# Varying a minibinder against Ypar14

The target is Ypar14, a super integron cassette protein from Gammaproteobacteria, and its partner is a minibinder of 74 residues. All the structures and binding effects described here come from a predictive model, with no laboratory measurement behind them.

Target sequence: MLVWDETDVLAVLEVLPEVERDGIWHQYVAEKDGIQLKVTIYQYDGDVRFELTNLGNNHSLFTMQLIDCEGVHRTFENDNEYLDFAPSKCFGSRYDGEQSIPFGIRVRVNPSINISVYG

Starting design: NPPGETRKVYVVIIAVDLDGRVMVMRLLFEVPEDFDGFQDLLLSMLSGAADDYDISMKVDEDGNITVIFREKPQ

Co-folded model of the target and the binder:
């Protein structure tokens, strides 16, 4: 089960989710500057699906699924707010003296929609 | 409505630090069948980590990709 806080996701993506009745998935749809980012969090399976669409031609650019996601964090770097999606062994506990390598998928909406690998 | 089918690309990203710790990230992409810019897209997503890591990439016969990040000595 994924470790995350819905308020972190709301703060970064700035949209409310559509939530499946039993909480199986939470789907966030953010749109900016002709780009749509859809993030679907399957909290029980630990899968996160990212879909990027060009709204100008309604063409899906790609779908990417992060498999075995352990946690999601809001982070700040260089005046940008990001949502960091950490795979297994990359989501360290602050109460555990051992740290995993900080490595995963990062998204932002402001100043523009971006998906990248952080680390 | 652009026509076309999609294809699946499985990407495994492996990061190795100087202490020998290994992290594995598994990504499944679904892209248009005729999209020939996928490796450039993937490299663009990886570029933020390049300063501290040596990056290598291998493409297998099925088009699946393994990326290895090795932490550089200071």

The starting design lays its second strand alongside a strand of the target. Binder residues R26, L28 and E30 make backbone hydrogen bonds to target I67, Q65 and T63, respectively. The alternating binder side chains M23, M25, L27 and F29 meet a hydrophobic surface that includes target F62, M64, L66, F103 and I105. The binder's first strand leans on target F103, while its helix reaches target F62, M64 and V117.

Each candidate is made from the current lead and compared with it, beginning with this design.

1. P2E replaces a loop proline near the binder's N terminus that has no stable contact with the target. The variant is predicted to leave the binder about as able to bind, so the lead stays. The new glutamate lies near the similarly charged target E51, and binder R21 picks up target I101. A mobile chain end can probably accommodate any repulsion.

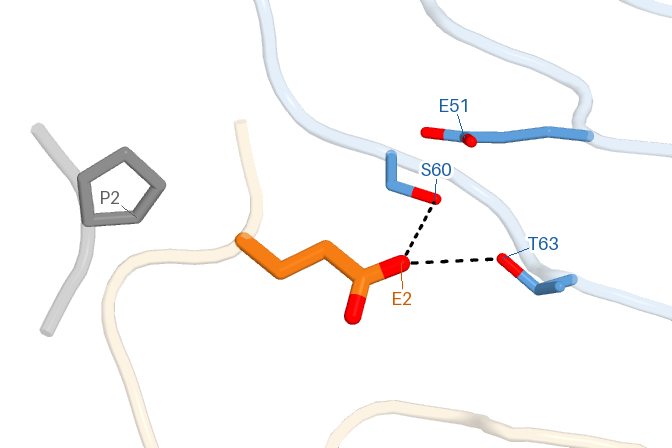
P2E near target E51, S60 and T63, with the old binder laid onto the new pose; the old side chain is gray, the new one orange and target residues blue. Only one of the repeated predictions is pictured each time, with dashes for its possible hydrogen bonds; the description keeps to bonds found in a majority of the models.

2. A15Y and F29Y put tyrosines at two binder strand positions, where A15 touches target F103 and F29 rests against target F62 and M64. The prediction for the pair: probably a worse binder. Both tyrosines keep those partners, but binder M23 loses target I101 and binder F69 loses target F103, while binder I13 gains target V117. Added bulk may shift the packing, though this candidate alone cannot say which replacement is responsible.

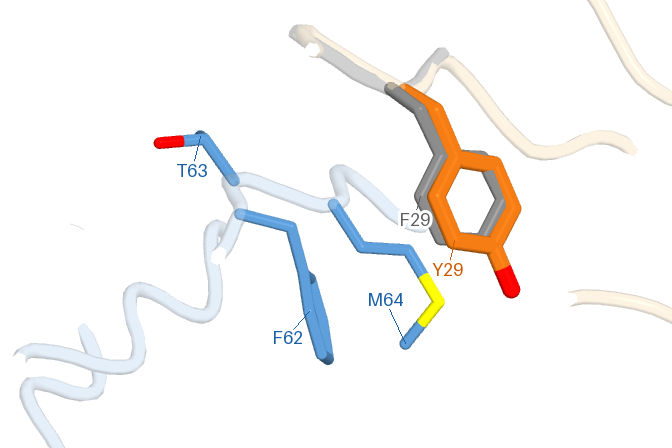
F29Y beside target F62, T63 and M64.

3. L27Y changes a leucine in the middle of the binder's second strand, nestled among target M64, L66 and I105. For L27Y, the model expects binding to fall sharply. It can no longer place the binder with confidence. The likely reason is that this hydrophobic pocket suits leucine and poorly accommodates a larger ring with a polar hydroxyl.

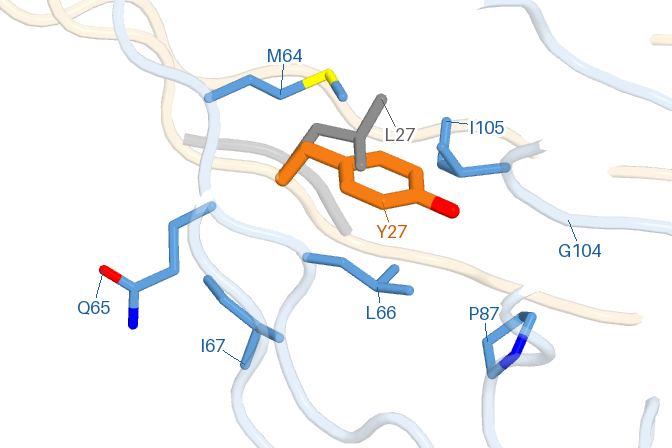
L27Y laid onto the earlier design's pose, among target M64, L66 and I105.

4. F29Y comes alone, adding a hydroxyl to the binder ring that covers target F62 and M64. This variant is expected to bind about as well as the current lead and is not kept. The tyrosine holds both contacts, and binder R21 gains target I101. That tolerance suggests the loss in candidate 2 comes from A15Y, alone or in combination, perhaps through crowding at target F103.

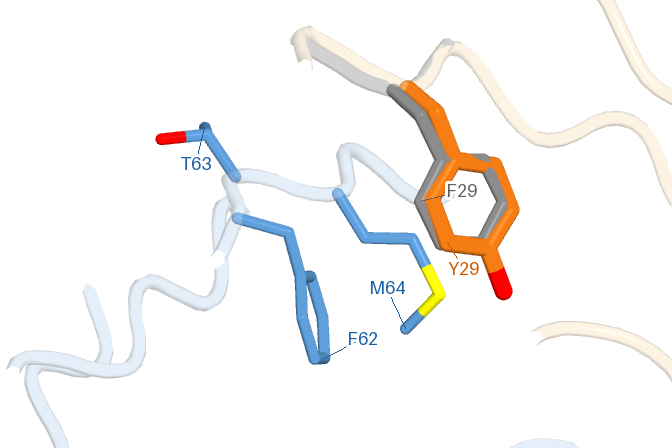
F29Y as a single replacement, with target F62, T63 and M64.

5. R21V, L28G and L41F arrive together. In the binder, R21 grazes target E98, Q99 and I101, L28 pairs with the backbone of target Q65, and helix residue L41 touches target F62. The computed verdict: probably a worse binder. V21 has no stable contact, while G28 and F41 keep their predecessors' partners. The contacts do not explain the drop well, although glycine's flexibility could loosen the pairing strand.

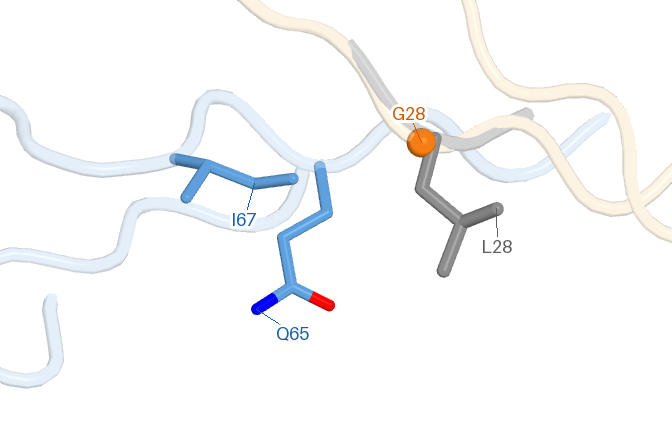
L28G across from target Q65 and I67.

6. D17I and M25I alter the binder's first and second strands. D17 touches target I101, and M25 reaches among target L66, P87, F103, G104, I105 and V117. The model expects binding to fall steeply. No reliable pose emerges. Isoleucine is shorter than methionine and branches near the backbone, so it may fit poorly at position 25, but D17I could also contribute.

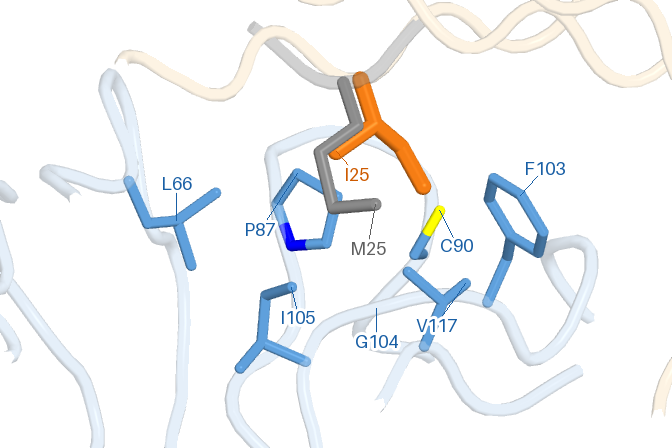
M25I laid onto the earlier design's pose, surrounded by target L66, P87, F103, I105 and V117.

7. A49L enlarges an alanine on the binder's helix that only brushes target G119. The A49L variant is predicted to be better able to bind, and it becomes the current lead. The leucine lies against target V117, Y118 and G119, although binder F69 loses target F103. The longer hydrophobic side chain probably covers surface at the target's C-terminal end that alanine cannot reach.

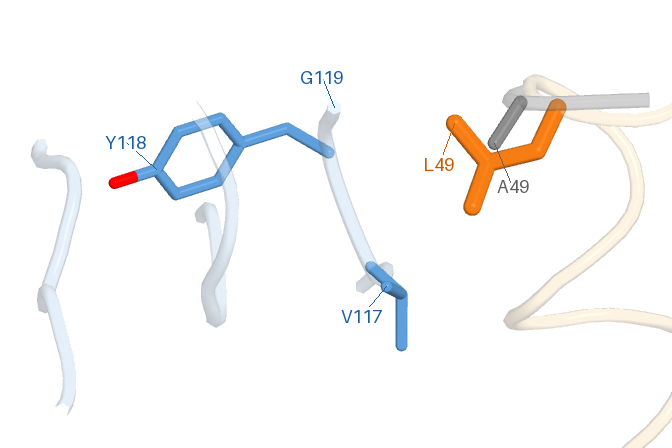
A49L next to target V117, Y118 and G119.

8. D52R on the binder's helix comes with F69P on its fourth strand; neither old residue holds a steady target contact in the current lead. The prediction: probably a better binder, and both replacements carry forward. R52 makes a hydrogen bond to the backbone of target G119, despite sitting near the positive target R94, while P69 finds no partner. The new bond is a plausible source of the gain, but neither change is tested alone.

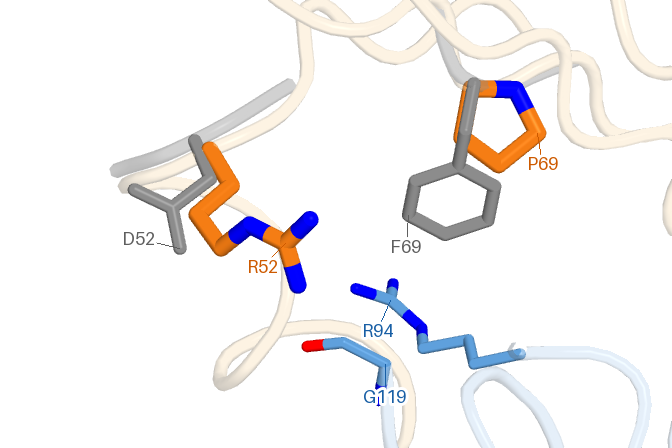
D52R and F69P, shown with target R94 and G119.

9. Y10R is paired with L27Y. Binder Y10, on the first strand, skims target I67, and binder L27 sits against target M64, L66 and I105. Here the model expects binding to fall a long way. R10 has no stable contact, and although Y27 keeps the leucine's partners, binder M25 loses target I105 and V117. Binder L49 and Y53 gain target F103. The tyrosine may wedge its neighbour out of place, consistent with its poor showing alone.

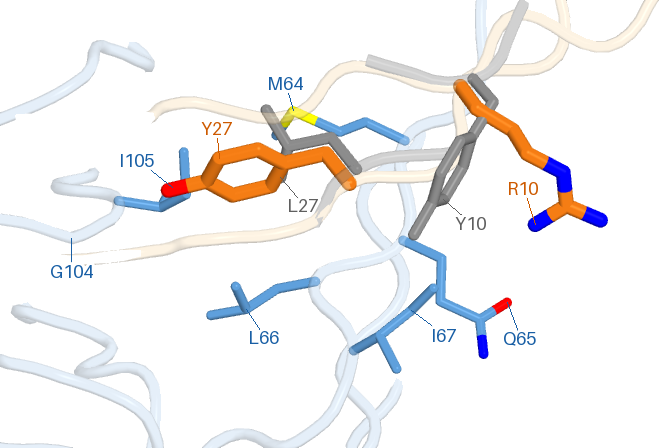
L27Y and Y10R with target M64, L66, I67 and I105.

10. V12T, M23R and A50K make three binder positions more polar. Only M23 has steady target contacts, with C90 and F103. The variant is expected to be about as able to bind, and the lead is unchanged. R23 retains both partners, while T12 and K50 stay out of contact. Arginine's hydrocarbon stem can probably stand in for methionine here.

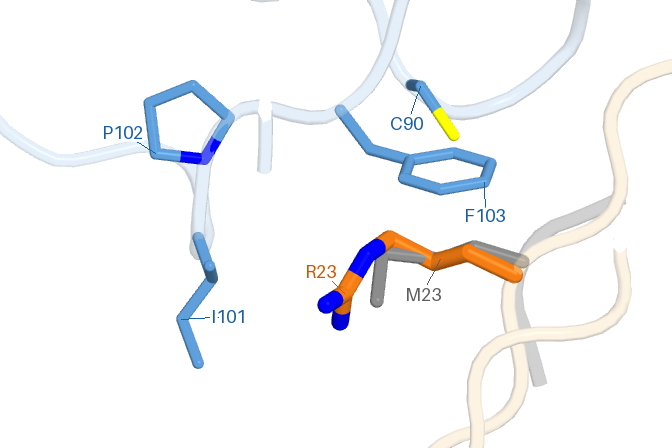
M23R near target C90, I101, P102 and F103.

11. R21E, E33A and P69L change the binder's second strand, a loop and the fourth strand. R21 lightly touches target S93 and R94, and the other two have no steady partner. The modelled outcome: probably a better binder, so all three enter the current lead. E21 and A33 make no stable contact, and L69 just reaches target F103, which explains little. Removing a positive charge near target R94 might help, as might relieving a strand of its proline.

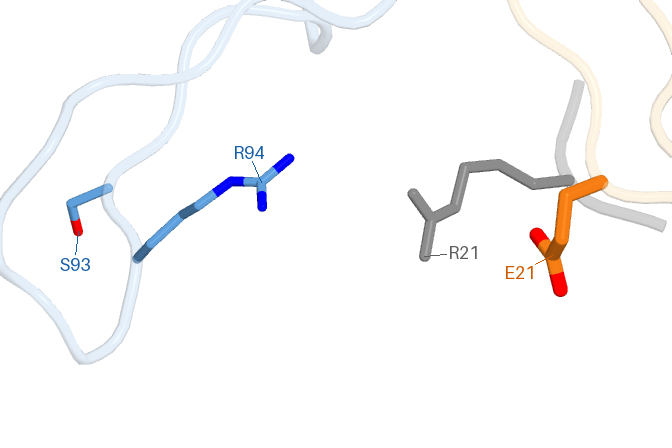
R21E near target S93 and R94.

12. F29Y, E30R and L46P all alter interface residues. Binder F29 covers target F62 and M64, binder E30 has a salt bridge to target R49 and a backbone bond to target T63, and binder L46 touches target V117. The model expects binding to drop heavily. With no trustworthy pose, the cause is uncertain. F29Y is tolerated alone, so suspicion falls on the charge reversal beside target R49 and on a proline that could break the helix.

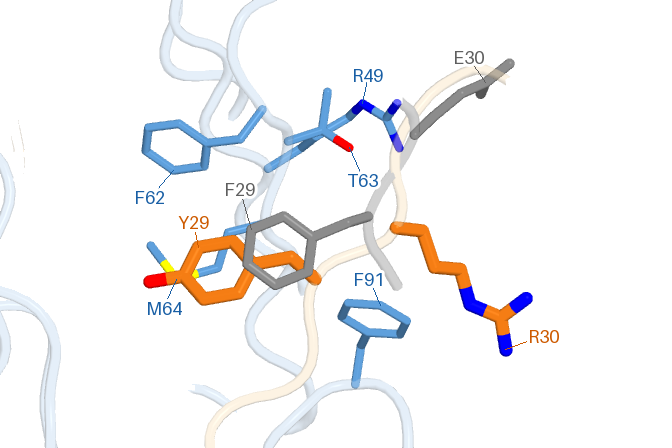
F29Y and E30R with target R49, F62, T63 and M64.

13. L18E and E21D change binder residues with no steady target contact, and L41I changes the helix leucine against target F62. The variant is predicted to bind about as well as the current lead, which stays. I41 still meets target F62, the two acidic residues remain unengaged, and binder M45 adds packing with target V117. A hydrophobic side chain of the same size seems to serve at position 41.

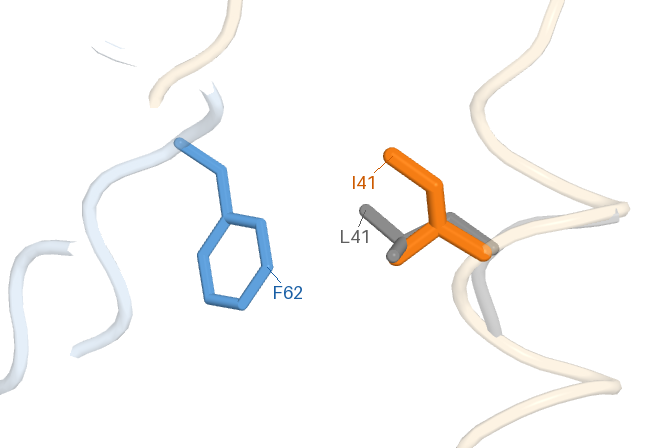
L41I beside target F62.

14. L28S, M45K and L69F come next. Binder L28 pairs with target Q65, and binder L69 grazes target F103. On the binder's helix, M45 lies against target M64 and S116 and bonds to the backbone of target V117. The prediction: probably a much worse binder. S28 keeps its backbone bond, F69 settles on target F103 and binder E30 gains packing with target T63. However, K45 holds no stable contact, and binder L41 loses target F62. A charge on this hydrophobic surface may push the helix away, though M45K is not isolated.

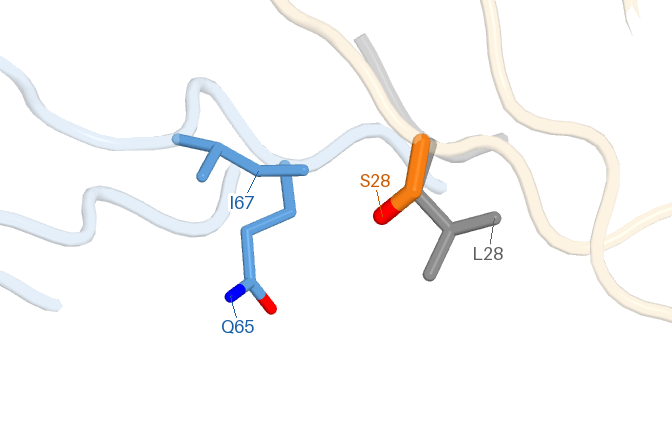
L28S opposite target Q65 and I67.

15. L27Y and M45Q replace two binder residues that share target M64. L27 also meets target L66 and I105, and M45 meets target S116 and the V117 backbone. For this pair, the model expects binding to fall sharply. The binder cannot be placed reliably. Since L27Y alone is enough for such a loss in the starting design, little can be concluded about glutamine at position 45.

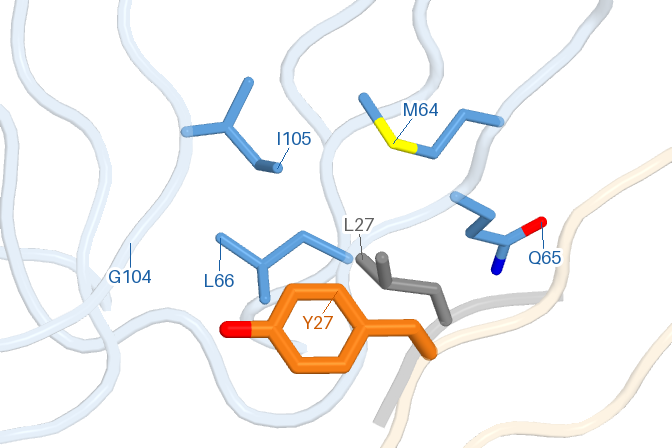
L27Y with target M64, Q65, L66, G104 and I105.

16. R26E, L28K and L41V modify the binder's pairing strand and helix. R26 both rests on target I67 and bonds to its backbone, L28 pairs with target Q65, and L41 touches target F62. The variant is predicted to be less able to bind. All those contacts persist, and K28 adds target I67 while binder M45 adds packing on target V117, so the contacts offer no clear explanation. Valine may simply cover target F62 less fully.

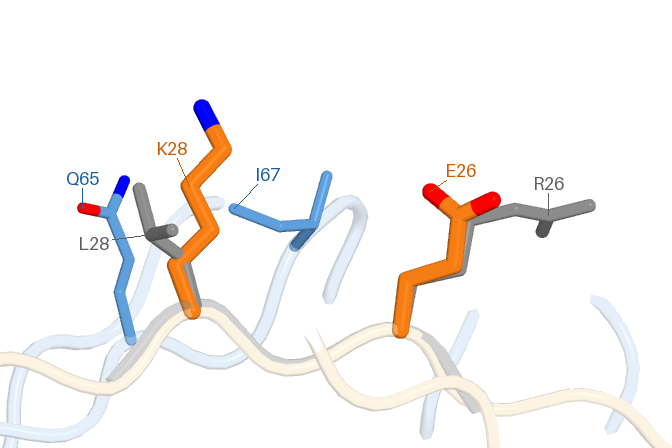
L28K and R26E facing target Q65 and I67.

17. L28P and L46V replace two binder leucines, the first paired with the backbone of target Q65 and the second resting on target V117. The computed verdict: probably a worse binder. P28 keeps a backbone bond and touches target Q65 and I67, and V46 still meets target V117. The cost may lie in the backbone, since proline has no amide hydrogen to donate in a sheet and valine suits helices less well than leucine.

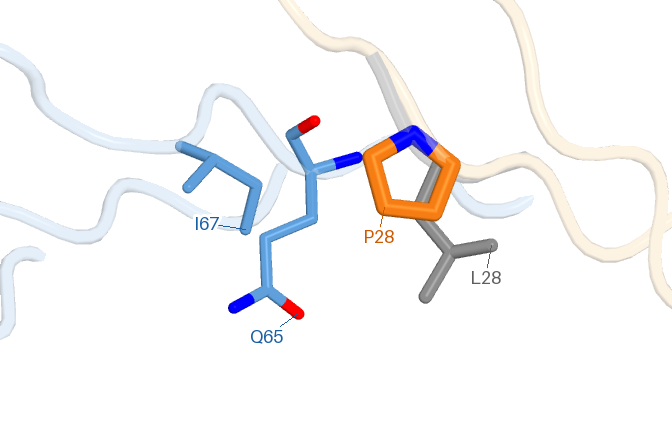
L28P alongside target Q65 and I67.

18. L27R and M45E introduce charges where binder L27 meets target M64, L66 and I105, and binder M45 meets target M64, S116 and the V117 backbone. The model expects a large fall in binding. It finds no dependable pose. Burying either charge against these mostly nonpolar residues is probably costly, though their shares cannot be separated.

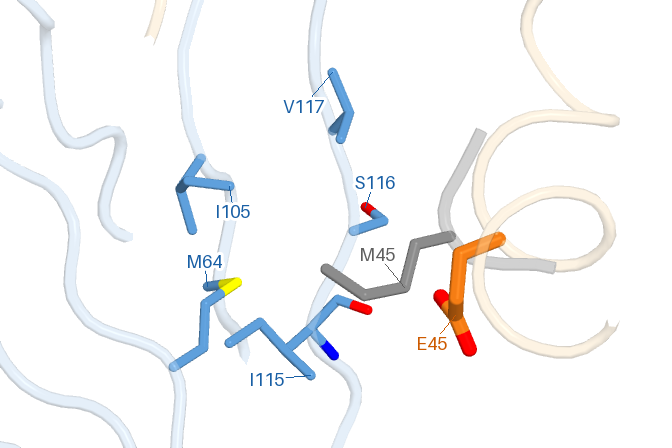
M45E laid onto the earlier design's pose, near target M64, I105, S116 and V117.

19. F29L swaps the binder's aromatic ring over target F62 and M64 for a smaller aliphatic side chain. The F29L variant is expected to be less able to bind and is set aside. Leucine keeps target M64 but loses target F62. Because phenylalanine and tyrosine both span the pair, this position probably needs the reach of a ring.

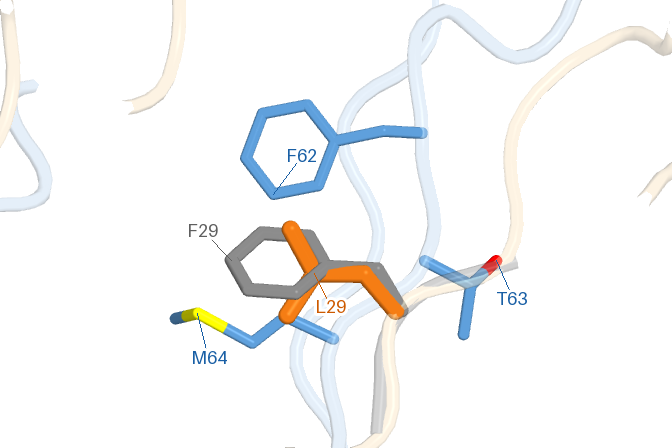
F29L beside target F62, T63 and M64.

The best design overall is candidate 11, which is predicted to bind far better than the start and has a confidently modelled interface. It carries R21E, E33A, A49L, D52R and F69L, the last reached by way of proline.

Final design: NPPGETRKVYVVIIAVDLDGEVMVMRLLFEVPADFDGFQDLLLSMLSGLADRYDISMKVDEDGNITVILREKPQ

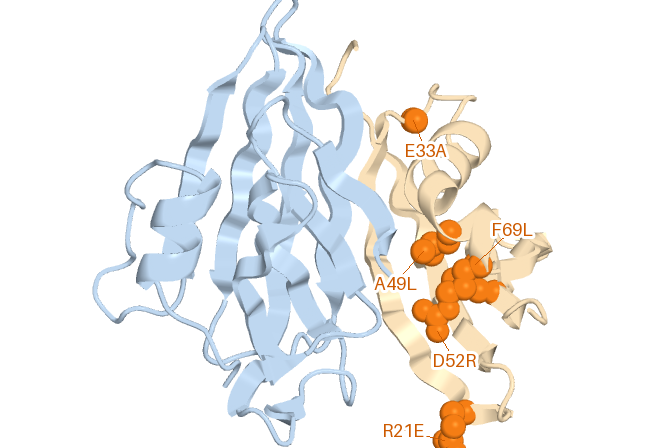
The final complex, with the target pale blue, the binder pale orange and side chains that differ from the start as orange spheres.

The predictions favor a binder that pairs a regular strand with target T63, Q65 and I67 and covers the adjoining hydrophobic surface. On that binder strand, they favor leucine at 27 and an aromatic ring at 29 to span target F62 and M64. A long, flexible methionine at 25 and a glutamate at 30, facing target R49, also appear useful, although that evidence comes from combined replacements. Binder position 23 accepts arginine, while position 15 on the neighbouring strand seems best kept small.

On the binder's helix, the predictions favor leucine or isoleucine at 41, methionine at 45 and leucine at 46. The clearest single gain is leucine at 49, reaching target V117 through G119, and arginine at 52 may add a hydrogen bond there. They argue most directly against tyrosine at binder position 27 and against trading the ring at 29 for leucine. With less certainty, they disfavor charges at 27 or 45, glycine or proline in the pairing strand, and proline in the helix.